# Mutating a minibinder against a PadR-family transcription regulator

The target is the transcription regulator PadR N-terminal domain-containing protein from Candidatus Izimaplasma.

Target sequence: MKQFTKQIKKGLLELVILKLLNDEDLYGYSLIQKVKEKSNNSLDIKDGTLYPILYRLEDSNMIESYWEQIDTTRSKPRKYYKITDNGKTGLNDMLDEYLEISKGINLILNSEVNNNDL

Starting binder sequence: SKQEELEEKAKEEVDDRFQFAKSGDAEDPEASLKRVRKLAEEGLKTFPDQPDAVAFFESKLKETDEKLKELSQ

In silico complex, binder last:
Amino acid sequence: MKQFTKQIKKGLLELVILKLLNDEDLYGYSLIQKVKEKSNNSLDIKDGTLYPILYRLEDSNMIESYWEQIDTTRSKPRKYYKITDNGKTGLNDMLDEYLEISKGINLILNSEVNNNDL
Amino acid sequence: SKQEELEEKAKEEVDDRFQFAKSGDAEDPEASLKRVRKLAEEGLKTFPDQPDAVAFFESKLKETDEKLKELSQ
């Protein structure tokens, strides 16, 4: 993985995962698949990347987890993650920060003014 | 069996979270270790008649409590 891509992902994947959990409760594998699908294959994460994010979000009480009922048709129990009210507030704050910073960055990156014209 | 698979997943989660708490990826290692402690206690309640599971979770409680003591010093 390129170093710059790794740096960009580090802060943004928490935002992305929290956003997806705001839309629906998901379990680990379904989160990985949703990230890939919703990003049009631009984001392809693995368990080693996912679970540290989930653990930080749980530790800060932004999400919580629960087990699927054992008597389902599946043989393996699934642990679902759910956004909390604290998580919804945090998501809104993170989205506002991201949008403000992104707007500022895009003003610089999309600048067409060149000092050579002076 | 379903019981054996649930036991294996519970052990894996406790191990993973313990390593996460020590890894520098945890923003709040104390909160992470308290979560490990809670999961190990739940494991003891869920598998009280499984000797290997009981030994695993009791060992993890001991390691976790030692690490929590280190953080408070």

All structures and effects on binding described here come from computation, not from experiment.

## K2→S

The starting design is our first baseline, and its K2, in helix 1, has no lasting contact with the target. What happens when this lysine becomes a small serine?

Predicted affinity increases, and the mutant becomes the baseline. S2 only grazes target I70, R74 and S75, but elsewhere binder L6 gains contact with target W67, and binder R35 with target D59. Removing a positive charge near target R74 may let the binder settle closer.

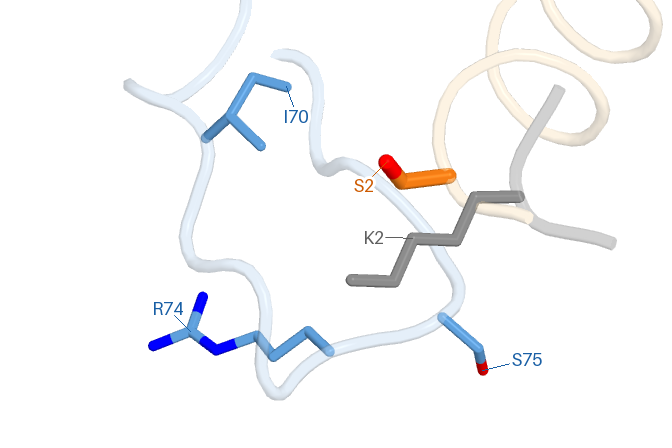
K2→S beside target I70, R74 and S75, with the old side chain gray, the new one orange and target residues blue. These views use one predicted model apiece and draw its polar contacts as dashes; only those that persist from model to model count as bonds in the text.

## F20→E

Binder F20, in helix 1, rests against target P52, Y55 and R56. Can glutamate, which could pair with an arginine, take its place?

Predicted affinity decreases sharply, and the mutant cannot be placed reliably on the target. The ring probably supplies a broad nonpolar surface against the proline and tyrosine that a carboxylate cannot match.

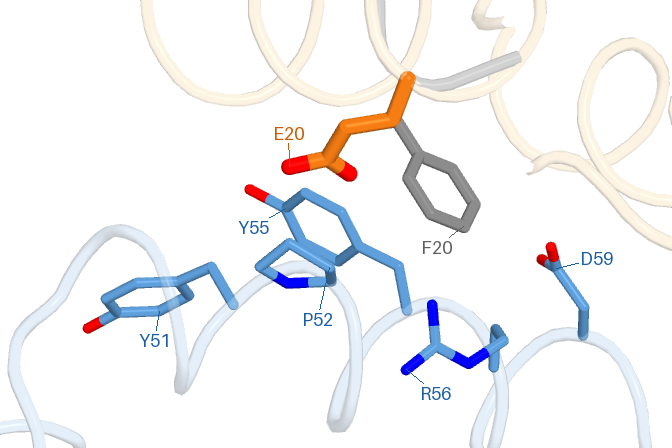
F20→E overlaid on the baseline pose, with target Y51, P52, Y55, R56 and D59.

## R17→A/A31→H/R35→Y

Binder R17, in helix 1, lies against target Y55 and forms salt bridges with E58 and D59. In helix 2, binder A31 brushes target D59. Binder R35 touches both target acids, forms a salt bridge with D59, and hydrogen-bonds to N61 and the E58 backbone. How does the binder fare with all three replaced?

There is a large decrease in predicted affinity, with no dependable binding geometry. Losing both arginines from an acidic patch is a likely cause, though the three effects cannot be separated.

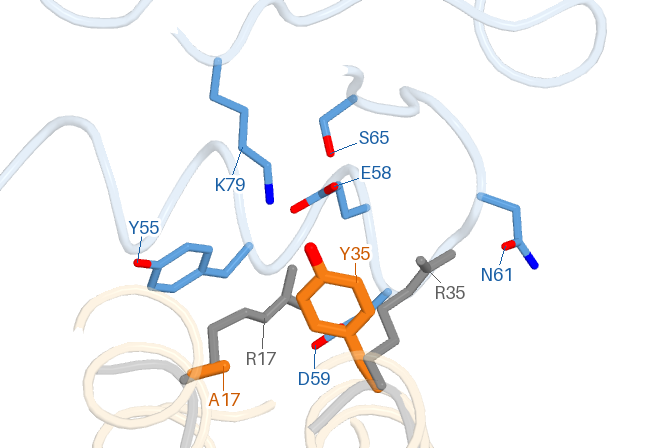
R35→Y and R17→A overlaid on the baseline pose, with target Y55, E58, D59, N61, S65 and K79.

## R17→K

Lysine keeps the positive charge that binder R17 presents to target E58 and D59, beside Y55. Is charge enough?

Predicted affinity decreases steeply, and the binder's placement becomes uncertain. This single mutation suggests that arginine's shape matters: its flat guanidinium group can lie against a ring and donate hydrogen bonds in several directions, which lysine's compact tip does less well.

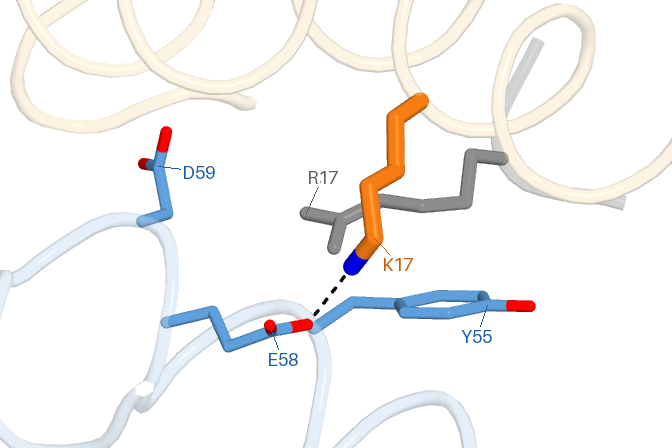
R17→K with target Y55, E58 and D59.

## R35→H/L39→G

Binder R35 engages target E58, D59 and N61, while binder L39, one turn along helix 2, just reaches target K79. What do histidine and glycine do here?

They greatly decrease predicted affinity, leaving no trustworthy model of the complex. Histidine is shorter than arginine and usually neutral, and glycine tends to destabilize helices, so either could be responsible.

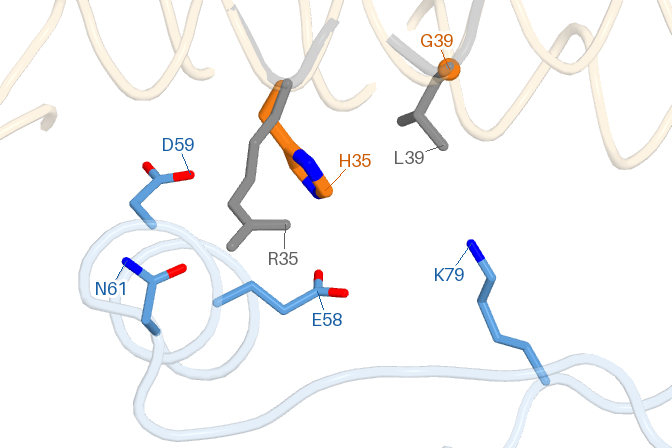
R35→H/L39→G overlaid on the baseline pose, with target E58, D59, N61 and K79.

## R17→H/D25→M

Binder R17 spans target E58 and D59, and the binder's loop residue D25 makes a backbone hydrogen bond to target R56. What follows from histidine and methionine at these positions?

Predicted affinity decreases by a wide margin, and no clear docking emerges. Histidine probably cannot reproduce the salt bridges, while methionine might disturb the loop.

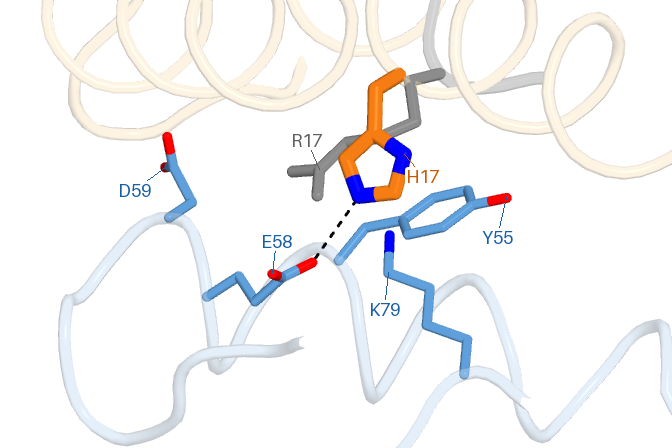
R17→H with target Y55, E58, D59 and K79.

## L6→S/R35→I

Binder L6, in helix 1, nestles against target W67 and P77, away from the polar contacts of binder R35 with target E58, D59 and N61. What if the nonpolar residue turns polar and the charged one nonpolar?

The result is a large decrease in predicted affinity and an unresolved binding mode. Both changes look mismatched: serine offers the rings little surface, and isoleucine's side chain cannot form hydrogen bonds or salt bridges. Their shares of the loss are unknown.

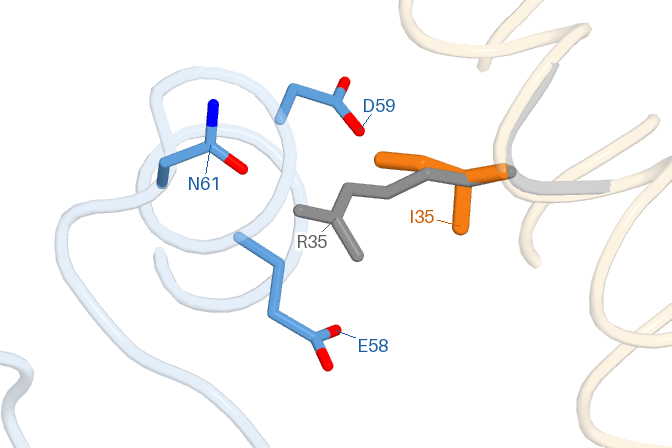
R35→I overlaid on the baseline pose, with target E58, D59 and N61.

## E13→R/E27→F

Binder E13, in helix 1, forms a salt bridge with target K79 but sits near the like-charged E58. In the loop, binder E27 touches target R56 and lies near another target acid, E14. How does exchanging them for arginine and phenylalanine turn out?

Predicted affinity decreases markedly, and the model gives no reliable orientation. Arginine may be repelled by target K79, or phenylalanine may be too bulky for the loop position.

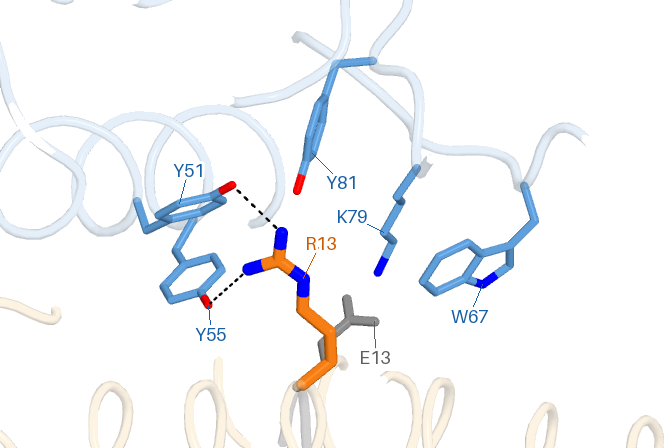
E13→R with target Y51, Y55, W67, K79 and Y81.

## R17→H/D25→A

Binder R17, with its salt bridges to target E58 and D59, again becomes histidine. Does it matter if binder D25, the backbone partner of target R56, now becomes alanine?

Here too, predicted affinity decreases sharply and the placement is unreliable. The shared histidine is the natural suspect, since even lysine was poorly tolerated, but both mutants also lose D25.

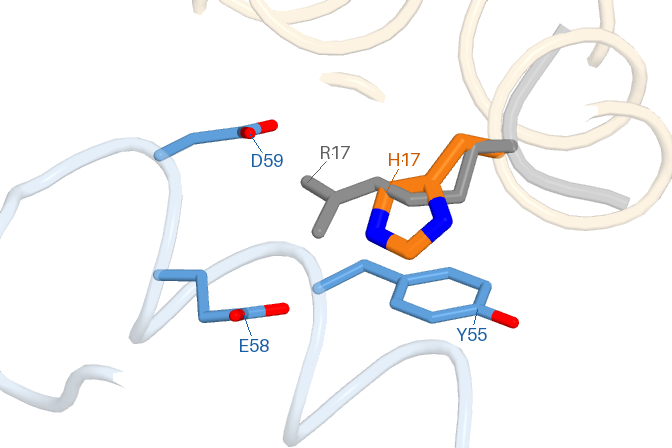
R17→H overlaid on the baseline pose, with target Y55, E58 and D59.

## K9→A/E27→N

Binder K9, in helix 1, leans on target W67, and binder E27 touches target R56 near the acidic E14. What comes of making both smaller and neutral?

Predicted affinity increases, and both mutations enter the baseline. A9 still meets target W67, and N27 keeps the R56 contact without the charge conflict with E14. Binder D16 loses its contact with target Y55, and binder R35 loses its close packing with target D59. Less repulsion or a neater fit against the tryptophan could explain the gain, but neither mutation is tested alone.

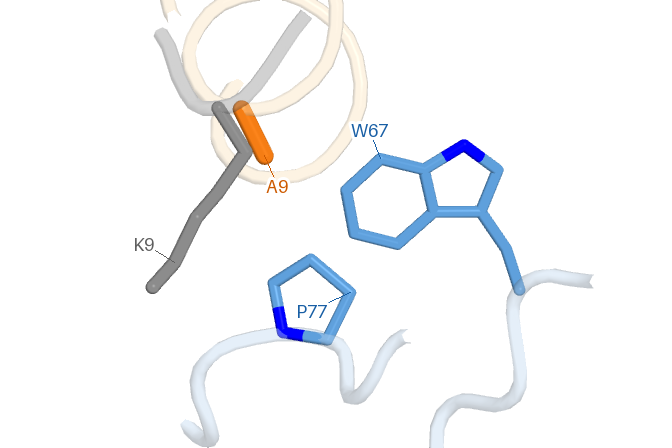
K9→A with target W67 and P77.

## E13→A/A31→V/L39→M

Binder E13 pairs with target K79 while sitting close to the acidic E58. Binder A31 and L39 make only glancing contact with target D59 and K79, respectively. What is the effect of alanine, valine and methionine here?

This combination increases predicted affinity and becomes the baseline. A13 now rests against target W67, V31 makes fuller contact with D59, and M39 still only skims K79. Better packing and relief from target E58 plausibly outweigh the lost salt bridge, though the credit cannot be divided.

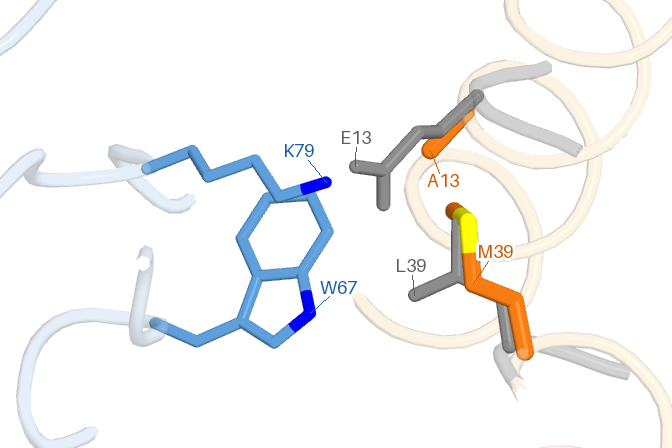
E13→A and L39→M with target W67 and K79.

## A10→I/D52→K

Binder A10, in helix 1, lightly touches target W67, while binder D52, in helix 3, has no persistent target contact. What do a larger side chain at the first and a reversed charge at the second achieve?

Predicted affinity is essentially unchanged, so the baseline stays. I10 sits more fully against target W67, and K52 remains off the interface. The added contact brings no evident benefit.

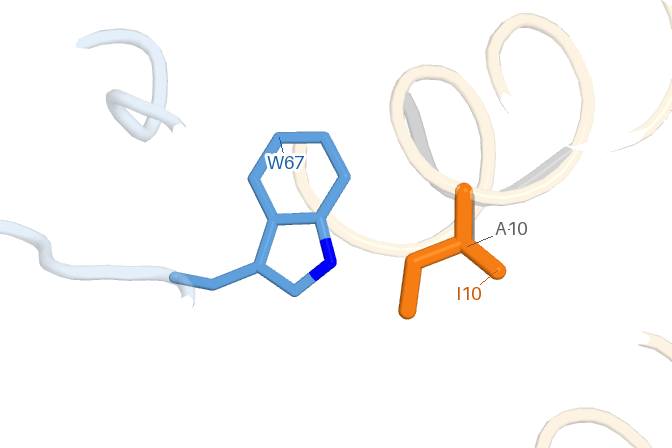
A10→I with target W67.

## A10→I/S72→A

Binder A10, at the edge of target W67, again becomes isoleucine. Does pairing it with alanine at binder S72, an off-interface residue ending helix 3, make a difference?

Predicted affinity holds about level, and neither mutation is kept. I10 again contacts the tryptophan, while A72 makes no steady contact with the target.

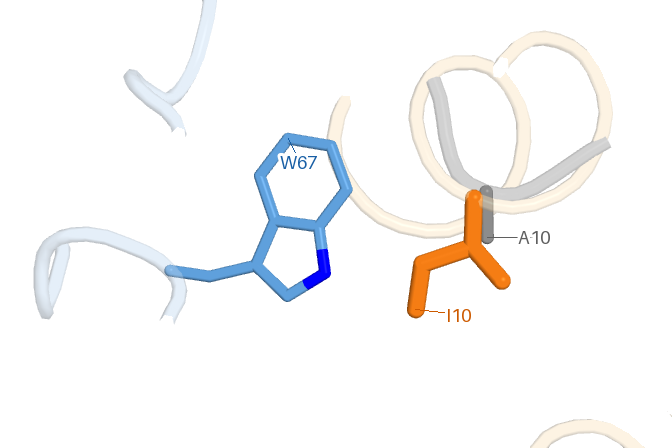
A10→I beside target W67.

## A10→I/L61→A/K67→E

Binder L61 and K67, both in helix 3, lie away from the target. What if they change together with binder A10, the light contact of target W67?

Once more, predicted affinity hardly moves and the baseline stands. I10 meets the tryptophan, and A61 and E67 stay clear of the target. The similar result with different partners suggests that isoleucine is tolerated but adds little.

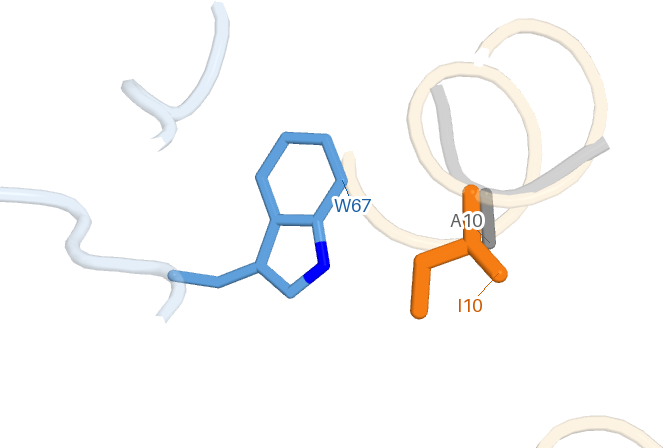
A10→I next to target W67.

## E5→F/A9→L/F20→Q

Along helix 1, binder E5 touches target S75, A9 fits against target W67 and P77, and F20 covers target P52, Y55 and R56. What happens when the first two become larger hydrophobic residues and the third turns polar?

Predicted affinity decreases heavily, with no convincing bound arrangement. Losing the F20 ring could suffice, as it did with glutamate. Crowding from F5 or L9 is also possible, although position 9 once accommodated lysine.

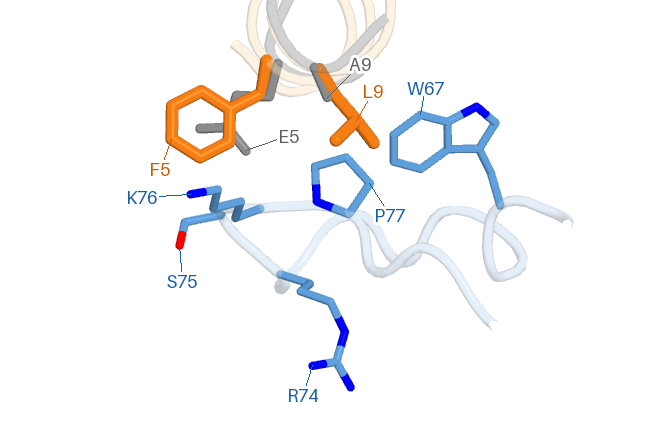
E5→F and A9→L overlaid on the baseline pose, with target W67, R74, S75, K76 and P77.

## A9→G/R17→K

Binder A9 contacts target W67 and P77, and binder R17 still engages target Y55, E58 and D59. How does the present baseline respond to glycine and lysine?

A large decrease in predicted affinity follows. G9 loses target P77 and only brushes W67, while binder R35 regains close packing with target D59. K17 keeps the tyrosine contact and both salt bridges, so its contacts reveal no defect. Still, lysine alone was costly earlier, and glycine may add a penalty through lost packing and a looser helix.

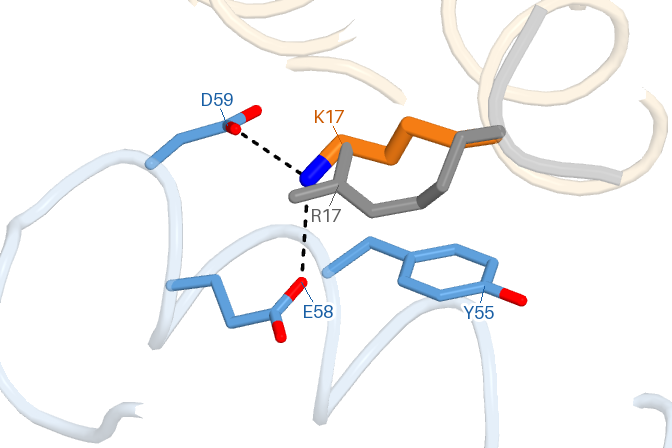
R17→K beside target Y55, E58 and D59.

## The resulting design

The best design carries K2→S/K9→A/E13→A/E27→N/A31→V/L39→M. Its predicted affinity is far higher than that of the start, and its interface is modelled with confidence.

Final binder sequence: SSQEELEEAAKEAVDDRFQFAKSGDANDPEVSLKRVRKMAEEGLKTFPDQPDAVAFFESKLKETDEKLKELSQ

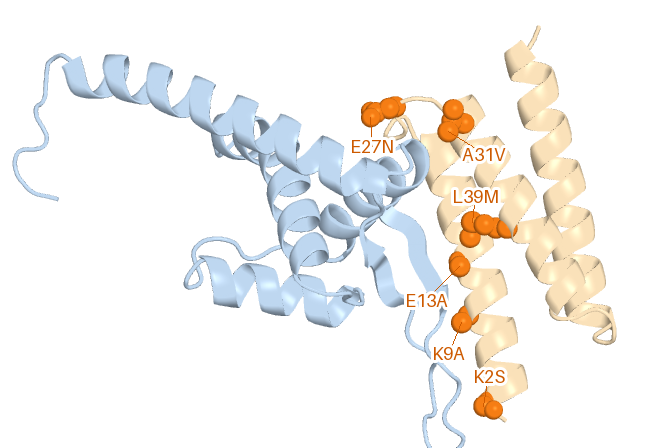
The whole final complex, with the target pale blue, the binder pale orange and side chains that differ from the start as orange spheres.

## What this target wants from a binder

The predictions most clearly favor arginine at binder position 17, against target Y55, E58 and D59, and phenylalanine at position 20, against target P52, Y55 and R56. They also favor keeping binder R35 for its polar bonds to target E58, D59 and N61, although it was only replaced alongside other mutations. Binder V31 and S32 support this region by contacting and hydrogen-bonding to target D59, while the backbone of binder D25 and the neutral N27 meet target R56.

Around target W67 and P77, the favored surface is nonpolar and mostly compact: leucine at binder position 6 and alanines at 9 and 13, with serine preferred to lysine at position 2. Extra bulk at position 10 and the tested changes in helix 3 offer no apparent gain.

The predictions argue against lysine as a stand-in for R17 and against polar replacements for F20. More tentatively, they disfavor glycine in the contact helices and charges placed near like charges on the target.